Replacements in a nanobody against a Rhodobacterales protein

The target is the virulence factor domain-containing protein from Rhodobacterales.

Target sequence: MAQITLVYWRDIPAQIIAGKGRRGVKKPLPERFEQAIDRAAMKIGAKDSDAYLAEWRKVAAGEEPGDDAEAAEAVLARILSDYDTARLRALIANDGWEPPSS

Starting nanobody, numbered sequentially along the chain: QVQLVESGGALVQPGGSLRLSCAASGFTFSDYSMRWYRQAPGKEREWVATIYRSGGTTAYEDSVKGRFTISRDDARNTVYLQMNSLKPEDTAVYYCAKFDLEDVDTGEIFSWGQGTQVTVSS

Backbone model:
Amino acid sequence: MAQITLVYWRDIPAQIIAGKGRRGVKKPLPERFEQAIDRAAMKIGAKDSDAYLAEWRKVAAGEEPGDDAEAAEAVLARILSDYDTARLRALIANDGWEPPSS
Amino acid sequence: QVQLVESGGALVQPGGSLRLSCAASGFTFSDYSMRWYRQAPGKEREWVATIYRSGGTTAYEDSVKGRFTISRDDARNTVYLQMNSLKPEDTAVYYCAKFDLEDVDTGEIFSWGQGTQVTVSS
């Protein structure tokens, strides 16, 4: 079992950390996630690095079977499935936040 | 340890050109997007340009689009900012940055260089 931490800017995920601290496996998401974050930040006029930096957060996301590397790969596959192009576009359109469910 | 060292800042006249460099070490350079920020006196640091890991994709702040070009040389672990048609409002300290998620809880989302001064005046 590996402890999972997810890193977000607002509601857009950016990185997976499997395991603890500096010894954990860090798995960046594909670059389209960073691009989505940048597009959302530009859209709201976040030229002030302090305002932009304040929106980053770590989220404890439970445990995943396997060692740190296996767990990171499994979580990556799940995020890629959950965050398709339409979802990322919706997040950008809602300033980096999940739209209200309807 | 991540190290970013900017160079190439100078005093130039309006309409002039300048190329900034940022030498990087302490991480696998090709795995990260690289960014330029700038900070004018009395202002907040602002984003200027990004070059993504795929090497061909770039993004620019509107006021520099068409005048500035970001590029990278993964073999030399270096990111560049070619600045053309410089204006007085481009006067700032320019910083390169690497995304560093390890310290997100402390607000240290980027690793930063020390900066290089660009001054545009007649």

All structures and outcomes here are computed predictions, not laboratory measurements.

Q: Binder Thr57, in CDR2, only grazes target Glu31 and Gln35. What does p.Thr57Val do?

A: Predicted binding stays about the same, and the starting design is kept. Valine still brushes Gln35, which suggests that the threonine hydroxyl contributes little.

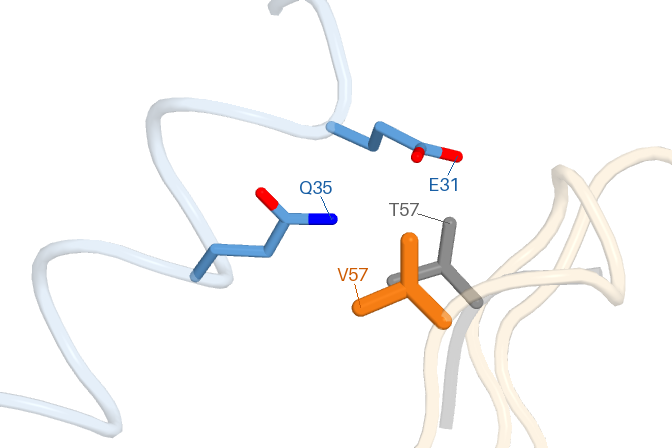
The p.Thr57Val site, with the old side chain gray, the new one orange, and target Glu31 and Gln35 blue. In every panel, a dashed line is a polar contact in that particular model; the discussion ignores those that don't recur across predictions.

Q: In CDR2, binder Tyr52 rests on target Glu34 and Gln35 and hydrogen-bonds to Asp38, while binder Arg53 lies against Glu31 and hydrogen-bonds to the Leu29 backbone. How does p.Tyr52Phe/p.Arg53Met fare?

A: This mutant is predicted to bind far worse and is dropped. It cannot be placed reliably on the target. Removing two hydrogen-bond donors from opposite an acidic helix is a plausible cause.

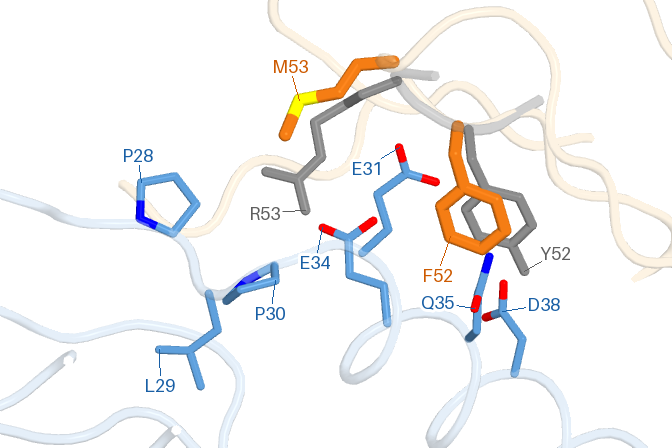
The replacements p.Tyr52Phe/p.Arg53Met with target Leu29, Glu31, Glu34, Gln35 and Asp38.

Q: Binder Glu102, in CDR3, forms a salt bridge with target Lys26. What follows from p.Glu102Ala?

A: It is expected to help, and the mutant becomes the best design so far. Ala102 hydrogen-bonds to Lys26 through its backbone, and binder Phe99 reaches target Glu34, while contacts with target Val7, Asp48 and Ser49 are lost. The salt bridge seems dispensable, but these shifts do not clearly explain the gain.

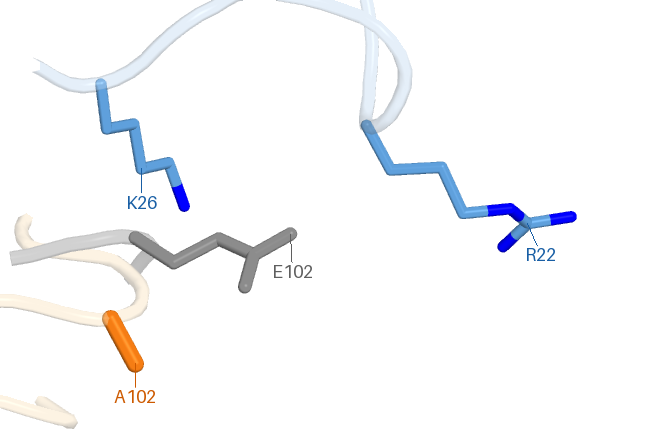
The p.Glu102Ala site with target Arg22 and Lys26.

Q: Binder Arg35, in CDR1, forms salt bridges with target Glu34 and Asp38, and binder Thr57 skims Glu31 and Gln35. What about p.Arg35Glu/p.Thr57Tyr?

A: The pair is expected to hurt greatly and is discarded. No dependable bound arrangement emerges. A glutamate facing two acids would probably be repelled, although the bulky tyrosine may contribute too.

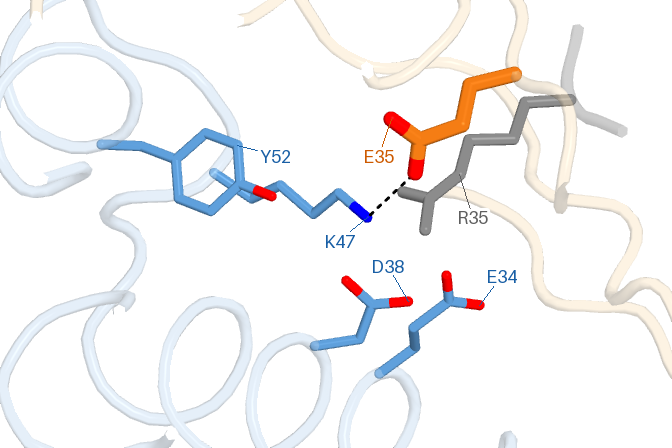
The p.Arg35Glu site with target Glu34, Asp38, Lys47 and Tyr52.

Q: What happens with p.Tyr52Phe alone, which removes the binder hydroxyl that bonds to target Asp38?

A: The mutant is predicted to bind far worse, so tyrosine stays. The ring lies against target Glu31, Glu34, Gln35 and Asp38 but has no hydrogen bond to offer, and binder Ala102 loses its bond to target Lys26. Packing alone apparently cannot compensate for covering an acid without giving it a polar partner.

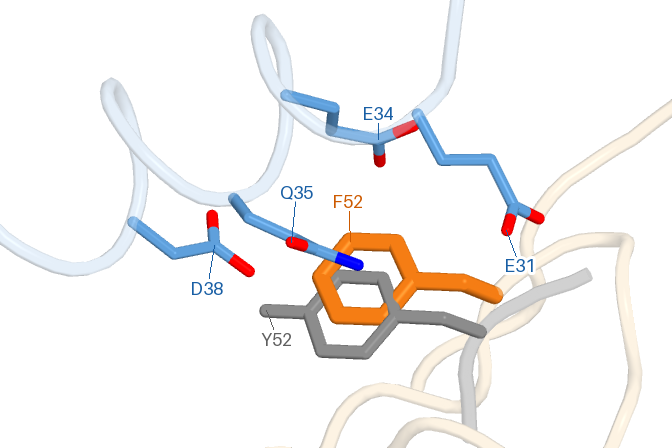
The p.Tyr52Phe site with target Glu31, Glu34, Gln35 and Asp38.

Q: Binder Ala59, in CDR2, has no lasting target contact, and Ile109, in CDR3, sits against target Leu53 and Trp56. What comes of p.Ala59Tyr/p.Ile109Ala?

A: This mutant is predicted to bind better, and both replacements are carried forward. Tyr59 spreads over target Asp38, Arg39 and Met42, while Ala109 hardly reaches Leu53. Among other shifts, binder Arg35 gains a hydrogen bond to the target's Tyr52. The new aromatic surface may outweigh the lost packing, though neither replacement is tested alone.

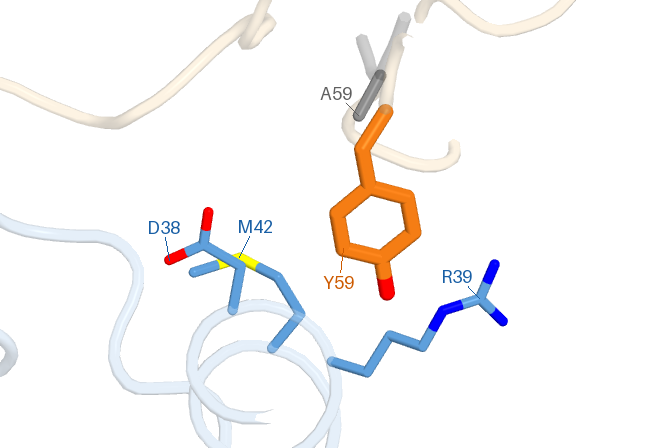
The p.Ala59Tyr site with target Asp38, Arg39 and Met42.

Q: Binder Arg53 bonds to target Leu29 and Glu31, binder Tyr59 covers Asp38, Arg39 and Met42, and Asp105 in CDR3 pairs with target Lys58. How does p.Arg53Leu/p.Tyr59Arg/p.Asp105Ser compare?

A: It is predicted to bind worse and is set aside. Leu53 keeps only its backbone bond to Glu31, Arg59 brings a positive charge close to Arg39, and Ser105 holds Lys58 by a hydrogen bond instead of a salt bridge. Any of these could account for the decline.

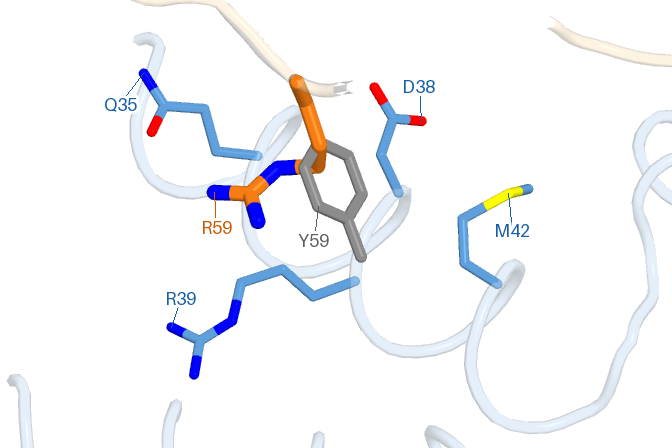
The p.Tyr59Arg site with target Gln35, Asp38, Arg39 and Met42.

Q: Binder Ser33, in CDR1, hydrogen-bonds to target Glu34, and binder Tyr59 lies over Asp38, Arg39 and Met42 on the same helix. What is the effect of p.Ser33Lys/p.Tyr59Trp?

A: The combination is expected to hurt severely and is not kept. Lys33 forms salt bridges with Glu34 and Asp38, but binder Arg35 loses its own to Glu34. Trp59 misses Asp38, and binder Arg53 releases target Leu29. The larger side chains may disrupt an existing polar network.

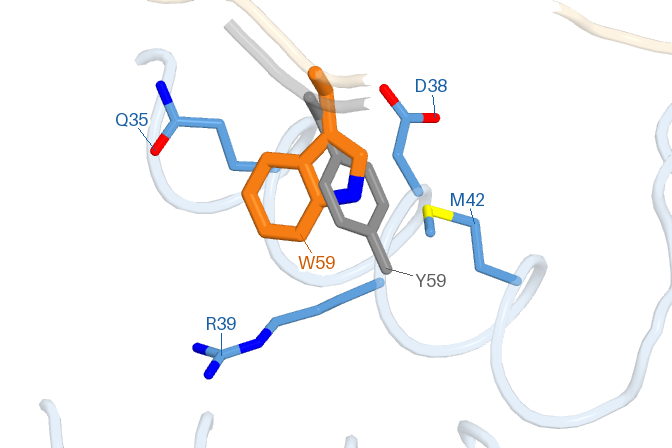
The p.Tyr59Trp site with target Gln35, Asp38, Arg39 and Met42.

Q: The side chains of binder Tyr52 and Arg53 hydrogen-bond to target Asp38 and the Leu29 backbone, respectively. Where does p.Tyr52Phe/p.Arg53Tyr lead?

A: The mutant is predicted to bind far worse than the best design so far, which stands. Both rings touch target Glu31, but those two hydrogen bonds are gone, and binder Tyr59 leaves target Met42. Given its effect alone, p.Tyr52Phe could be explanation enough.

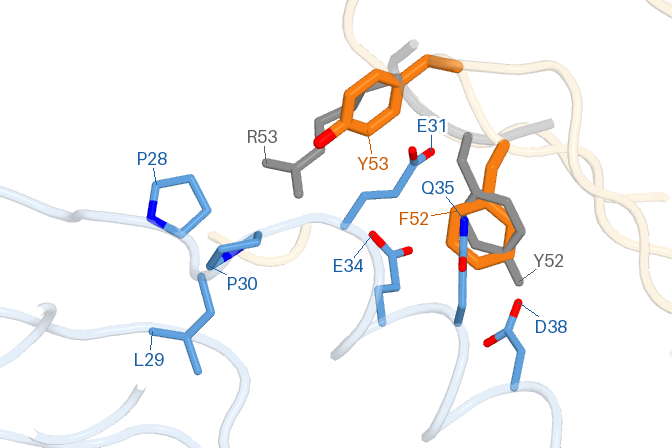
The replacements p.Tyr52Phe/p.Arg53Tyr with target Leu29, Glu31, Glu34 and Asp38.

Q: Binder Arg53 engages target Leu29 and Glu31, and Phe110, in CDR3, nestles against target Ser49, Tyr52 and Leu53. What does p.Arg53Tyr/p.Phe110Met do?

A: It is expected to hurt, and neither replacement is retained. Tyr53 leans on Glu31 without hydrogen bonds, and Met110 reaches only Leu53. Lost polar bonds, reduced aromatic packing or both may be responsible.

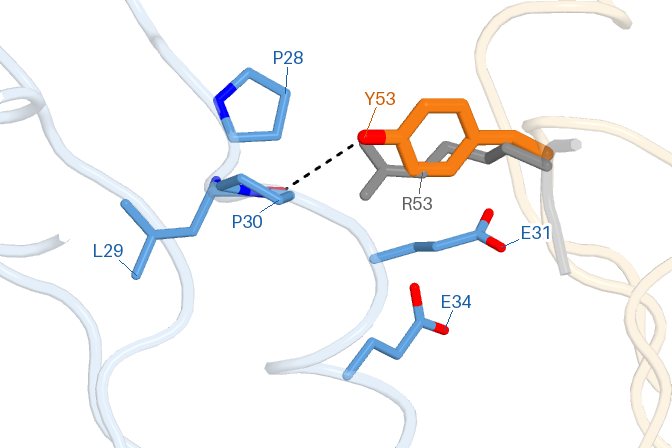
The p.Arg53Tyr site with target Pro28, Leu29, Pro30, Glu31 and Glu34.

Q: Binder Ser33 donates a hydrogen bond to target Glu34. How does p.Ser33Thr fare?

A: Predicted binding is essentially unchanged, so the best design so far remains. Threonine keeps the bond and adds packing against Glu34, while binder Arg53 loses its backbone bond to target Glu31. There appears to be room for an extra methyl group.

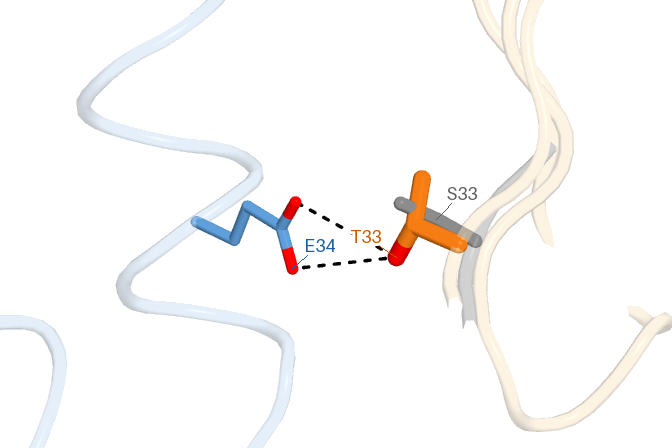
The p.Ser33Thr site with target Glu34.

Q: Binder Phe29, in CDR1, makes no consistent contact with the target. What happens with p.Phe29Leu?

A: The mutant is predicted to bind about as well and is not adopted. Leucine also stays clear of the target, which probably explains the neutral result despite a few contact shifts elsewhere.

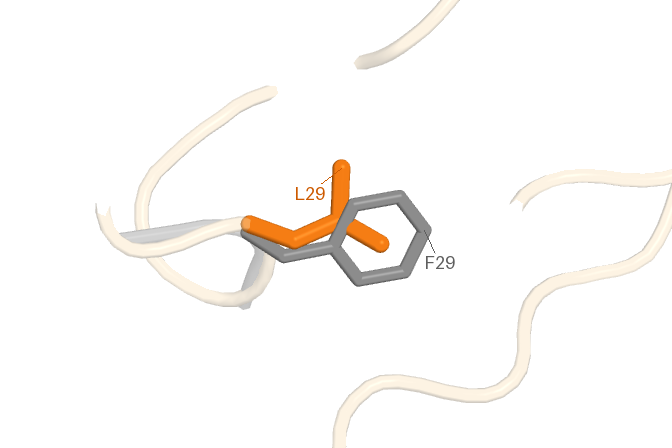
The p.Phe29Leu site, with no target residue near enough to draw.

Q: Binder Ser33 and Tyr52 bond to target Glu34 and Asp38, respectively, while binder Thr57 brushes Glu31 and Gln35. What about p.Ser33Thr/p.Tyr52Trp/p.Thr57Gly?

A: Together they are expected to hurt greatly, and all are dropped. Thr33 and Trp52 preserve both hydrogen bonds, but the larger ring packs against Glu31 and Gln35, no longer against Glu34 and Asp38. Gly57 has no stable contact. A donor at position 52 may need the shape of tyrosine as well, or glycine may loosen the loop.

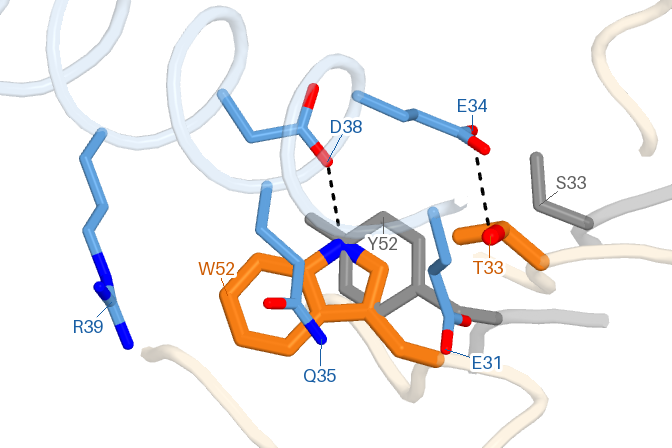
The replacements p.Ser33Thr/p.Tyr52Trp with target Glu31, Glu34, Gln35 and Asp38.

Q: Binder Ala102 now rests against target Lys26. What follows from restoring glutamate with p.Ala102Glu?

A: It is expected to make little difference, and alanine stays. Glutamate touches Lys26 without re-forming the salt bridge. The earlier advantage of alanine thus seems to depend on the rest of the design.

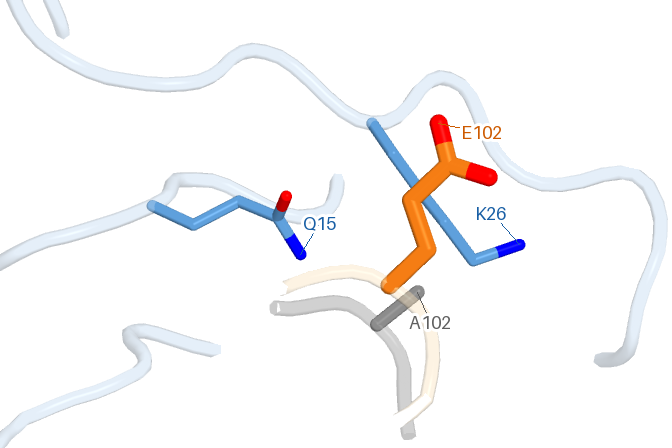
The p.Ala102Glu site with target Gln15 and Lys26.

Q: Binder Tyr52 bonds to target Asp38, binder Thr57 grazes Glu31 and Gln35, and Val104 in CDR3 touches target Trp56. How does p.Tyr52Phe/p.Thr57Gly/p.Val104Ile compare?

A: This mutant is predicted to bind far worse and is discarded. Ile104 still meets Trp56, but Phe52 lacks the Asp38 bond and Gly57 falls out of contact. Binder Arg53 and Ser54 also each lose a hydrogen bond. The missing tyrosine hydroxyl is again a likely contributor.

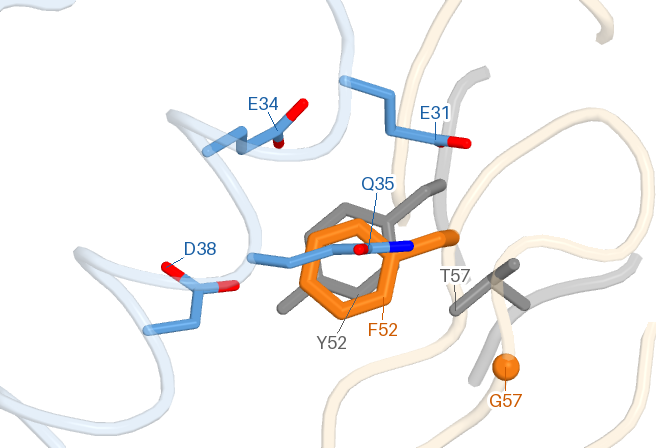
The replacements p.Tyr52Phe/p.Thr57Gly with target Glu31, Glu34, Gln35 and Asp38.

Q: Binder Ser33 bonds to target Glu34. In CDR3, Phe99 contacts target Tyr52, Leu53 and Trp56, while binder Glu108 has no regular partner on the target. What comes of p.Ser33Thr/p.Phe99Leu/p.Glu108Asp?

A: The mutant is predicted to bind better and becomes the best design so far. Thr33 both bonds to and packs against Glu34, Leu99 touches only Trp56, and Asp108 remains off the interface. Binder Ala109 settles onto Leu53. Since p.Ser33Thr alone is neutral, an adjustment of CDR3 may be involved, but no single replacement can be credited.

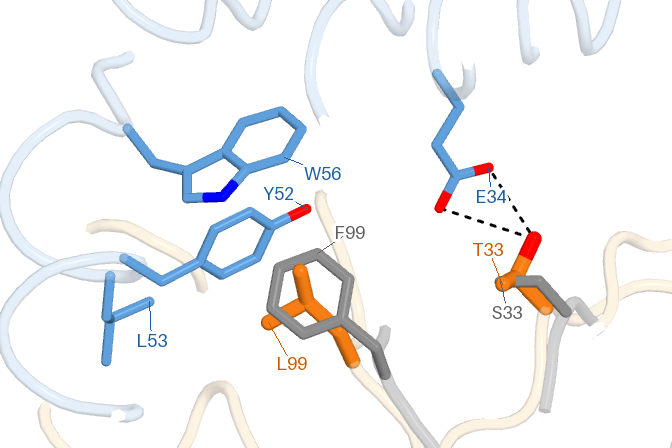
The replacements p.Ser33Thr/p.Phe99Leu with target Glu34, Tyr52, Leu53 and Trp56.

Q: Binder Ala109 and Phe110 both lie against target Leu53, and Phe110 also meets the target's Tyr52. What is the effect of p.Ala109Asp/p.Phe110Val?

A: The pair is expected to hurt and is not carried forward. Asp109 scarcely reaches Leu53, and Val110 retains Leu53 but misses the tyrosine. A charged group and a smaller side chain probably suit this hydrophobic patch poorly.

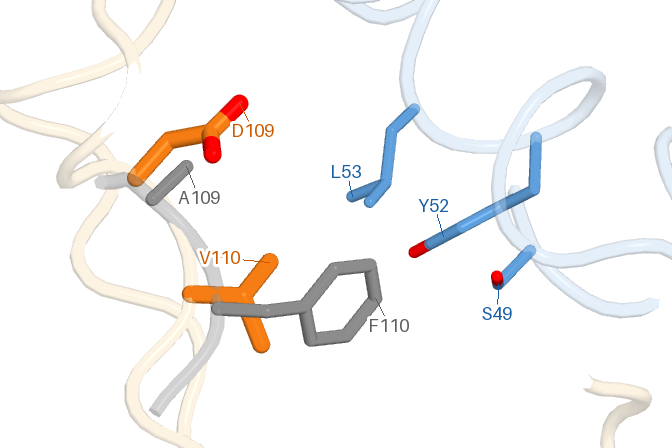
The replacements p.Ala109Asp/p.Phe110Val with target Ser49, Tyr52 and Leu53.

Q: Binder Asp105 sits against target Lys58 in a salt bridge. What does p.Asp105Tyr do?

A: The mutant is predicted to bind far worse, so aspartate stays. Tyrosine finds no lasting contact, and binder Arg35 loses its bond to the target's Tyr52. The earlier mutant containing Ser105 keeps a hydrogen bond to Lys58 and suffers less, hinting that a short polar partner matters here, though the backgrounds differ.

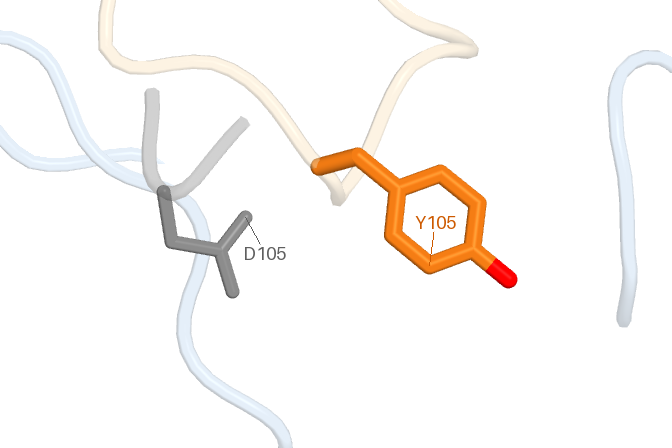
The p.Asp105Tyr site, with the old binder laid onto the new pose and no target residue near enough to draw.

The best design overall carries p.Ser33Thr/p.Ala59Tyr/p.Phe99Leu/p.Glu102Ala/p.Glu108Asp/p.Ile109Ala. It is predicted to bind far better than the starting nanobody, and its interface is modelled with confidence.

Final sequence: QVQLVESGGALVQPGGSLRLSCAASGFTFSDYTMRWYRQAPGKEREWVATIYRSGGTTYYEDSVKGRFTISRDDARNTVYLQMNSLKPEDTAVYYCAKLDLADVDTGDAFSWGQGTQVTVSS

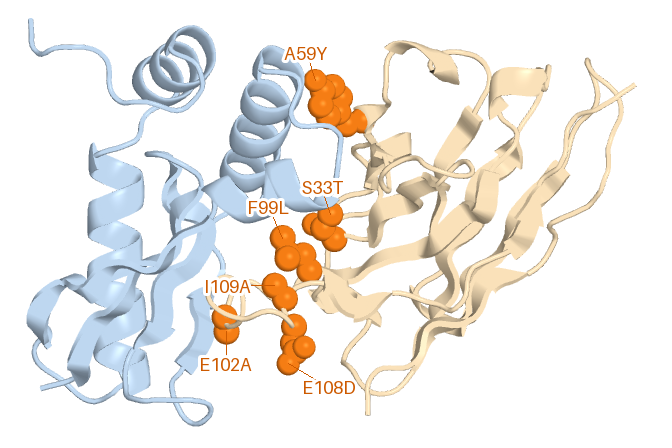
The whole final complex, with the target pale blue, the binder pale orange and the side chains that differ from the start as orange spheres.

Along the target's acidic helix, the predictions favor well-placed hydrogen-bond donors and positive charge. The clearest case is binder Tyr52, whose hydroxyl meets target Asp38. Around it, binder Arg35 pairs with Glu34 and Asp38, serine or threonine at 33 bonds to Glu34, and binder Arg53 holds the nearby Leu29 backbone. Binder Tyr59 extends the interface over target Arg39 and Met42. The evidence for positions 35, 53 and 59 comes only from combined replacements.

In CDR3, the predictions favor aspartate at 105 opposite target Lys58, and nonpolar side chains, including binder Leu99, Ala109 and Phe110, over target Tyr52, Leu53 and Trp56. Leucine at binder position 29, valine at 57 and either alanine or glutamate at 102 appear tolerable. The predictions argue most directly against removing the hydroxyl at 52 or putting tyrosine at 105. Less directly, they disfavor an acid at 35 or 109, lysine at 33, arginine or tryptophan at 59, and giving up the arginine at 53 or the aromatic ring at 110.